# Minibinder edits against an S-protein homolog

The target is an S-protein homolog from Phtheirospermum japonicum.

Target sequence: MCYTNTMLRSSLQFLIISTILLQATSLEENRFCITRKFNVRVVDNIQPPGSAPLTLHCRSGDTDKGTHTLTTGQEFRFDFCIGLKTLFFCNVEWTGKTAGFQVFNVKWKTENYCKQDTCYWEARSDGIYHSEESSSASVTKICNWG

Starting binder: QFQLPPPEAEIIRERVRQAAGALMAEMMQAGRPTPAQYDLFRRLVDVELDGTDEEYVAADREAQ

This is the structural model for those sequences.
């Protein structure tokens, strides 16, 4: 479920940056779903506060949630209506280390991964964690930093 | 019943995992993934979820 960032192995991109979502006039007024609505939370729980920031990029085949920078205690959340092929995946980077992982797959038994329609993931200094209870109190490591 | 010997199965599983990671990186880098990239990635991750050895061999071949 976790993947190393093979892009760093095959071609080094340095900085450039900043994918500025500069002028995305995105408007999400009505979140009405004919199907079910799910929520993903990705939390920076890297201790202590003041640790280096976490860079996070999530997308699906047709939706890009953009690149975000988090510090300890911050989170990125998004919701979506599920479809027959819904799959969201994220890449995170911290201190030059990376991890890639799925954050939602419609083929999962969602009660095992997403309680109350919320799929919870958090970064710690030693890896990426998932919670079946959608909280930091009950987490299982899914991978180490790569 | 089709099963691979443990050493061969491990090699194929690792190749499938690496292919899934490479596709994830490509899809993050490109502006918009193609339907073919996305569908292949979904098949690779589904095989990793609960694939049989036969499914692993087929996924590995497709990813080449």
């Amino acid at each position: 479920m976790c993947y190393t960032n093979t892009m760093l192995r095959s071609s080094l991109q340095f900085l450039i940056i900043s994918t500025i979502l500069l002028q995305a006039t995105s408007l999400e007024e009505n979140r009405f779903c004919i199907t079910r609505k799910f929520n993903v939370r990705v939390v920076d729980n890297i201790q202590p506060p003041g640790s280096a920031p976490l860079t996070l990029h999530c997308r699906s085949g047709d939706t890009d949630k953009g690149t975000h920078t988090l510090t300890t205690g911050q989170e990125f959340r998004f919701d979506f209506c599920i479809g027959l092929k819904t799959l969201f995946f994220c890449n995170v980077e911290w201190t030059g280390k990376t991890a890639g992982f799925q954050v939602f797959n419609v083929k999962w038994k969602t009660e095992n991964y997403c309680k109350q329609d919320t799929c919870y993931w958090e970064a710690r200094s030693d890896g990426i964690y998932h919670s079946e209870e959608s909280s930091s109190a009950s987490v299982t490591k899914i991978c180490n930093w790569g | 019943q089709f099963q691979l010997p443990p050493p061969e199965a491990e090699i194929i599983r690792e190749r499938v995992r690496q292919a899934a990671g490479a596709l994830m990186a490509e899809m993050m880098q490109a502006g918009r993934p193609t339907p073919a990239q996305y569908d292949l990635f979904r098949r690779l991750v589904d095989v990793e979820l609960d694939g049989t050895d036969e499914e692993y061999v087929a996924a590995d071949r497709e990813a080449q």

All structures and binding effects here are computed, not measured.

## Step 1: A to P at position 22, D to N at 39, D to N at 46

The binder's A22 (helix 1) and D39 (helix 2) have no stable target contacts, while D46 (helix 2) forms a salt bridge with target K107. Predicted affinity after these edits falls far below that of the reference, the best design so far and here the starting binder. No reliable complex emerges. Proline may disrupt the helix and asparagine cannot form the salt bridge, but the effects cannot be separated.

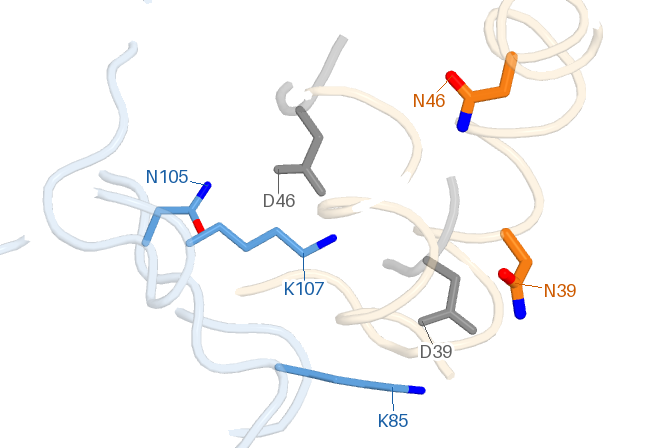
D to N at positions 46 and 39, overlaid on the reference pose near target K85, N105 and K107, with old side chains gray, new ones orange and target residues blue. The close-ups each come from a single predicted structure, whose polar contacts are dashed; some don't hold up in repeat predictions, and the text doesn't count them.

## Step 2: A to G at position 30

The binder's A30, in helix 1, makes no lasting contact with the target. With glycine here, predicted binding gets better, and the variant becomes the reference. G30 makes no stable contact either, and binder Y38 loses its hydrogen bond to the backbone of target K85, so the contacts do not explain the gain.

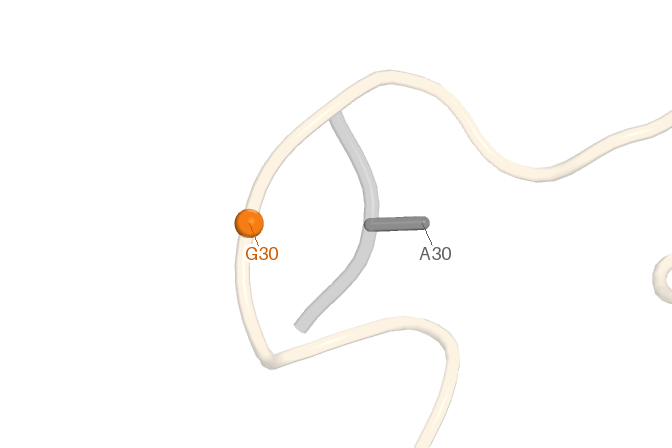
A to G at position 30, with no target residue close enough to draw.

## Step 3: R to D at position 17, A to H at 20, M to K at 27

In helix 1, R17 and A20 rest against target Y3, R17 hydrogen-bonds to the backbone of target C2, and M27 lies on target F89. The modelled effect is strongly unfavorable for binding, leaving no credible pose. Charged or polar replacements may suit these aromatic surfaces poorly, though no single edit can be blamed.

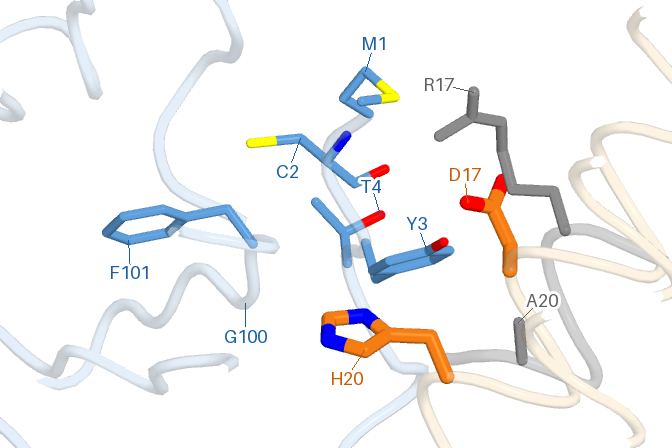
R to D at position 17 and A to H at 20, overlaid on the reference pose near target C2, Y3 and F101.

## Step 4: R to Y at position 42

R42, in helix 2, lies against target K85 and L87. Predicted binding after the edit is stronger, and the variant becomes the reference. Y42 keeps those contacts, reaches target K107 and hydrogen-bonds to the K85 backbone. Binder R17 and V45 also gain contacts with target M1 and L87, respectively. Removing a positive charge beside the target's lysines plausibly helps.

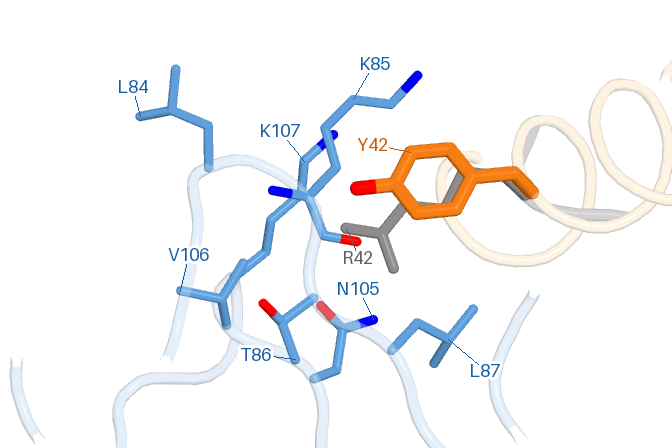
R to Y at position 42, beside target K85, L87 and K107.

## Step 5: R to I at position 32

R32, in the loop between the binder's helices, has no persistent target contact. Computed against the reference, the outcome is strongly negative for binding. The complex cannot be placed with confidence, which the contacts do not account for.

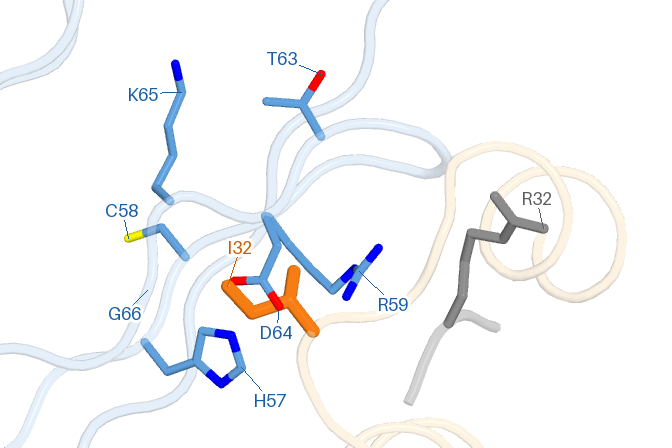
R to I at position 32, overlaid on the reference pose near target H57, C58 and R59.

## Step 6: M to R at position 24, Q to R at 29, E to L at 48

M24 (helix 1) nestles against target Y3, F89, G100 and F101. Q29 (helix 1) grazes target S11, and E48 (helix 2) hydrogen-bonds to target Y3. The variant's predicted affinity trails the reference by a wide margin, with no dependable pose. A charge among the aromatic rings and the loss of the hydrogen bond are both possible causes.

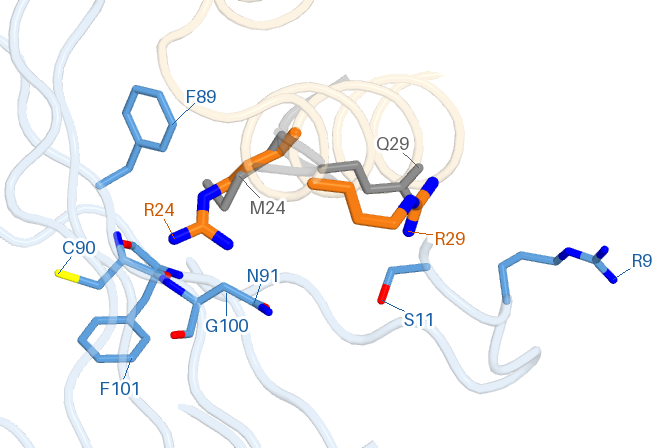
M to R at position 24 and Q to R at 29, overlaid on the reference pose near target S11, F89 and F101.

## Step 7: R to I at position 32, P to E at 33, F to Y at 41

In the binder's loop, R32 has no stable contact and P33 touches target R59. F41, in helix 2, sits on target L87 and F89. With these edits, modelled binding improves, and all three enter the reference.

I32 now lies against target R59 and G61, while E33 has no lasting contact. Y41 gives up L87 but keeps F89 and hydrogen-bonds to target Q102, apparently a good match for a ring with a polar tip. Binder M28 gains target C58, and R17 loses target M1. No edit can be credited individually, but I32 fared badly alone in step 5, so its effect seems to depend on the accompanying edits.

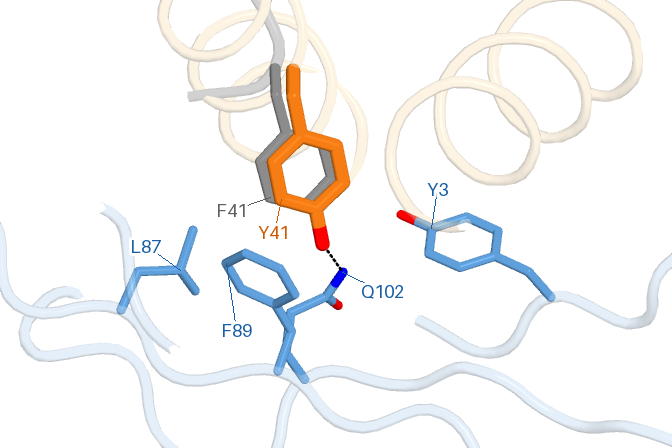
F to Y at position 41, beside target Y3, L87, F89 and Q102.

## Step 8: M to Y at position 24, D to W at 46, E to M at 48

The binder's M24 occupies the aromatic patch around target F89, D46 pairs with target K107, and E48 touches target M1 and hydrogen-bonds to Y3. The predicted effect is highly unfavorable for binding, and no trustworthy pose remains. Tyrosine may crowd the patch, while the other edits remove polar interactions.

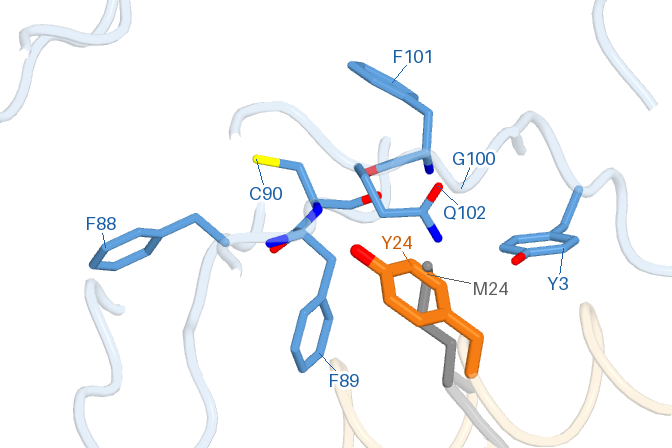
M to Y at position 24, overlaid on the reference pose near target Y3, F89, G100 and F101.

## Step 9: D to W at position 46

The binder's D46 rests against target K107 and forms a salt bridge with it. Predicted binding after this edit is much weaker, with no reliable complex. Losing the charge pair, adding a bulky ring, or both may be responsible. This edit alone could account for step 8.

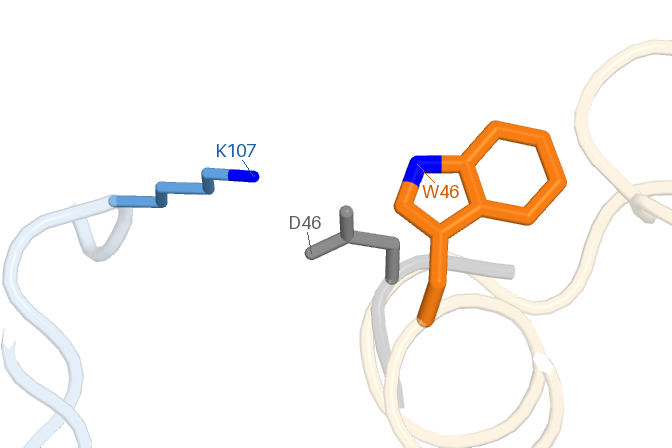
D to W at position 46, overlaid on the reference pose near target K107.

## Step 10: Q to L at position 29

The binder's Q29 only brushes target S10 and S11. Computed against the reference, the outcome is essentially flat for binding, and the edit is not kept. L29 just grazes target L8, and binder R17 regains target M1. The position seems too peripheral for a hydrophobic side chain to add much.

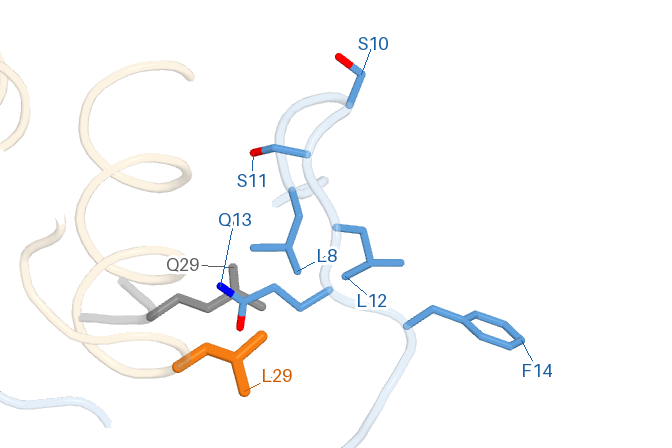
Q to L at position 29, near target L8, S10 and S11.

## Step 11: L to D at position 49

L49, in helix 2, leans on target K107 and W108. The predicted affinity with aspartate is far below that of the reference. D49 makes only glancing contact with target M1 and W108. Binder R17 shifts from target Y3 to M7, and Y41 picks up target L87. A short, charged side chain probably suits the tryptophan surface poorly, even with a lysine nearby.

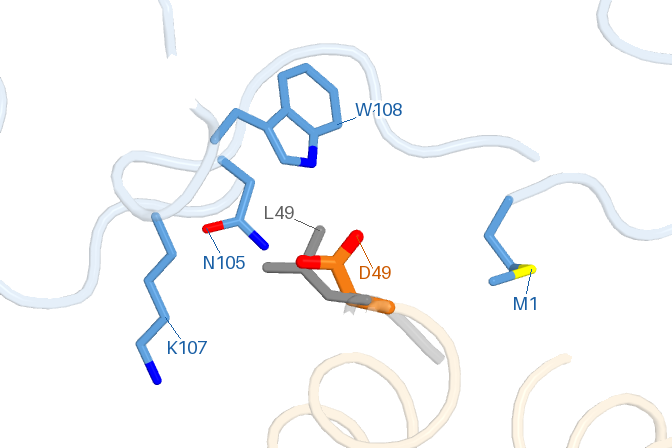
L to D at position 49, near target M1, K107 and W108.

## Step 12: L to I at position 49

The reference still has L49 against target K107 and W108. With isoleucine, modelled binding stays roughly where it was, and leucine is retained. I49 only skims target N105, K107 and W108. Together with step 11, this suggests that nonpolar character matters more here than close packing.

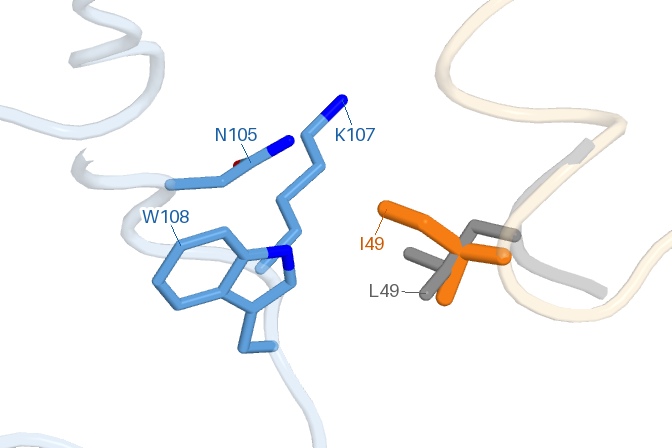
L to I at position 49, near target N105, K107 and W108.

## Step 13: M to V at position 28, Y to K at 38, V to I at 45

M28 (helix 1) spans target H57, C58, R59, F89, C90 and N91. In helix 2, Y38 touches target G61 and F89, and V45 touches target L87 and Q102. The computed effect is very unfavorable for binding, without a convincing pose. Valine lacks methionine's reach and lysine lacks tyrosine's ring, but their contributions are unresolved.

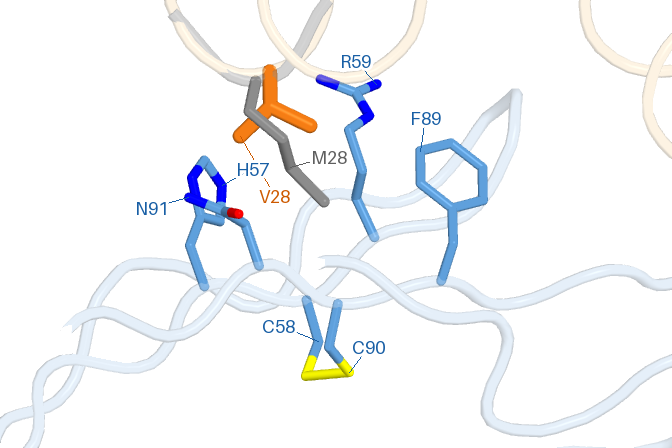
M to V at position 28, overlaid on the reference pose near target H57, R59, F89 and N91.

## Step 14: M to T at position 28

The binder's M28 reaches across the target strands carrying H57 to R59 and F89 to N91. Predicted binding after the edit is far weaker, and no dependable pose is found. Like valine, threonine is short and branched near the backbone, so it probably cannot span both strands.

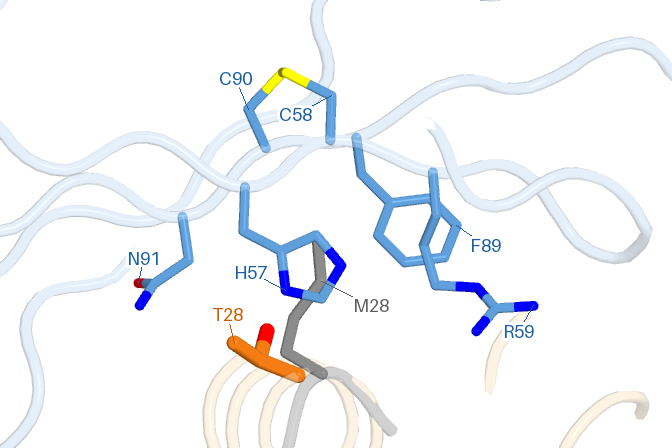
M to T at position 28, overlaid on the reference pose near target H57, R59, F89 and N91.

## Step 15: M to K at position 24

The binder's M24 sits against target Y3, F89, G100 and F101. Computed against the reference, the outcome is sharply negative for binding, with no credible complex. Lysine is similar in shape, so burying its charge is the likely problem. The variants carrying arginine or tyrosine here also fared badly, though alongside other edits.

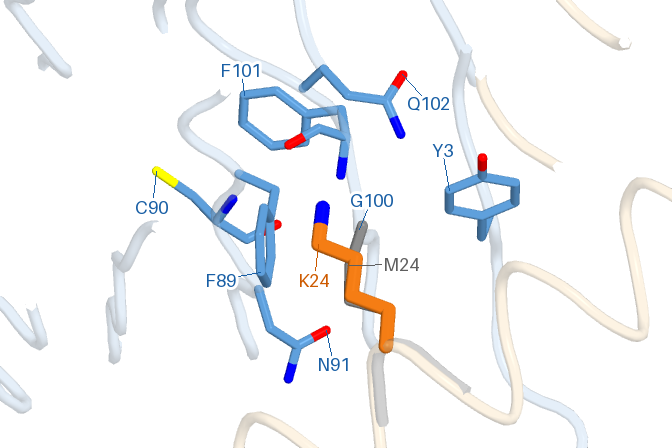
M to K at position 24, overlaid on the reference pose near target Y3, F89, G100 and F101.

## Step 16: Q to R at position 18

Q18, in helix 1, lightly touches target T6. The predicted affinity with arginine about equals that of the reference, and the edit is not kept. R18 grazes target M7 instead, which suggests a tolerant position at the rim of the interface.

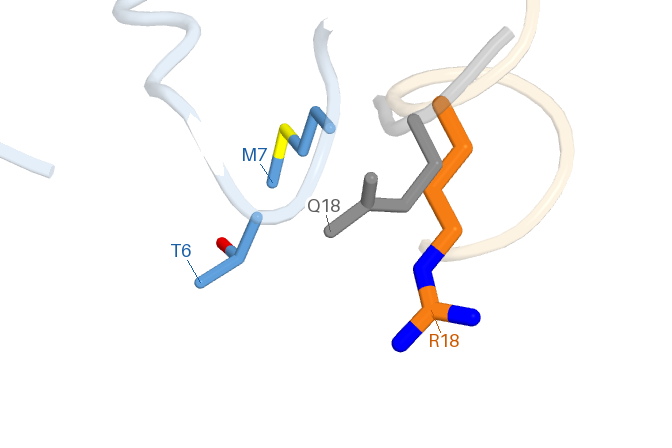
Q to R at position 18, near target T6 and M7.

## Step 17: Y to E at position 42

The binder's Y42 lies against target K85, L87 and K107 and hydrogen-bonds to the K85 backbone. With glutamate, predicted binding holds about steady, and tyrosine stays. E42 trades those contacts for a salt bridge with K85, and binder R17 regains target M1. The charge pair seems to compensate for the lost ring.

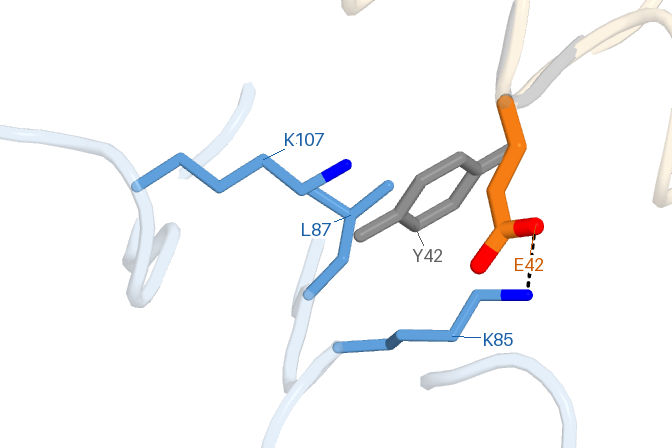
Y to E at position 42, beside target K85, L87 and K107.

## The final design

The best design is the reference from step 7, carrying G30, I32, E33, Y41 and Y42. It has a confidently modelled interface and is predicted to bind far better than the starting binder.

Final binder: QFQLPPPEAEIIRERVRQAAGALMAEMMQGGIETPAQYDLYYRLVDVELDGTDEEYVAADREAQ

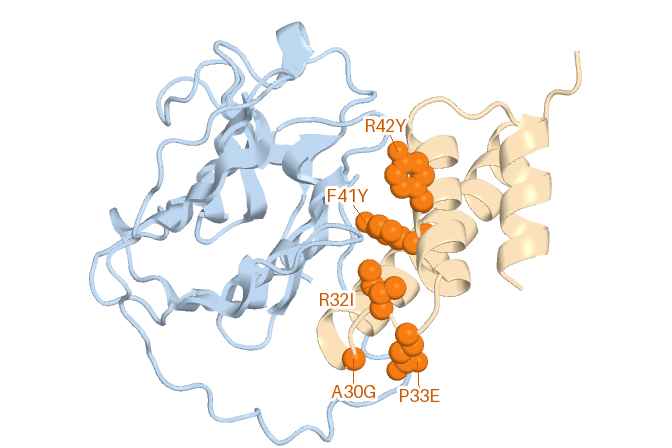
The final complex, with the target pale blue, the binder pale orange and side chains that differ from the start as orange spheres.

## What this target wants from a binder

The predictions favor long, flexible, nonpolar side chains at binder positions 24 and 28, where methionines cover the target surface around F89. Binder M27, Y38, Y41 and V45 extend that patch, with Y41 hydrogen-bonding to target Q102. Binder R17, A20 and E48 meet target Y3. None of these supporting positions is tested alone.

Near target K85 and K107, the predictions favor keeping aspartate at binder position 46 and using tyrosine or glutamate rather than arginine at 42. Position 49, beside target W108, does well with leucine or isoleucine. Glycine is favored at 30 for unclear reasons, while 18 and 29 tolerate the replacements tried.

The edits to avoid, by these predictions, are a positive charge at 24, a short branched residue at 28, tryptophan at 46, aspartate at 49, and isoleucine at 32 without the accompanying edits at 33 and 41.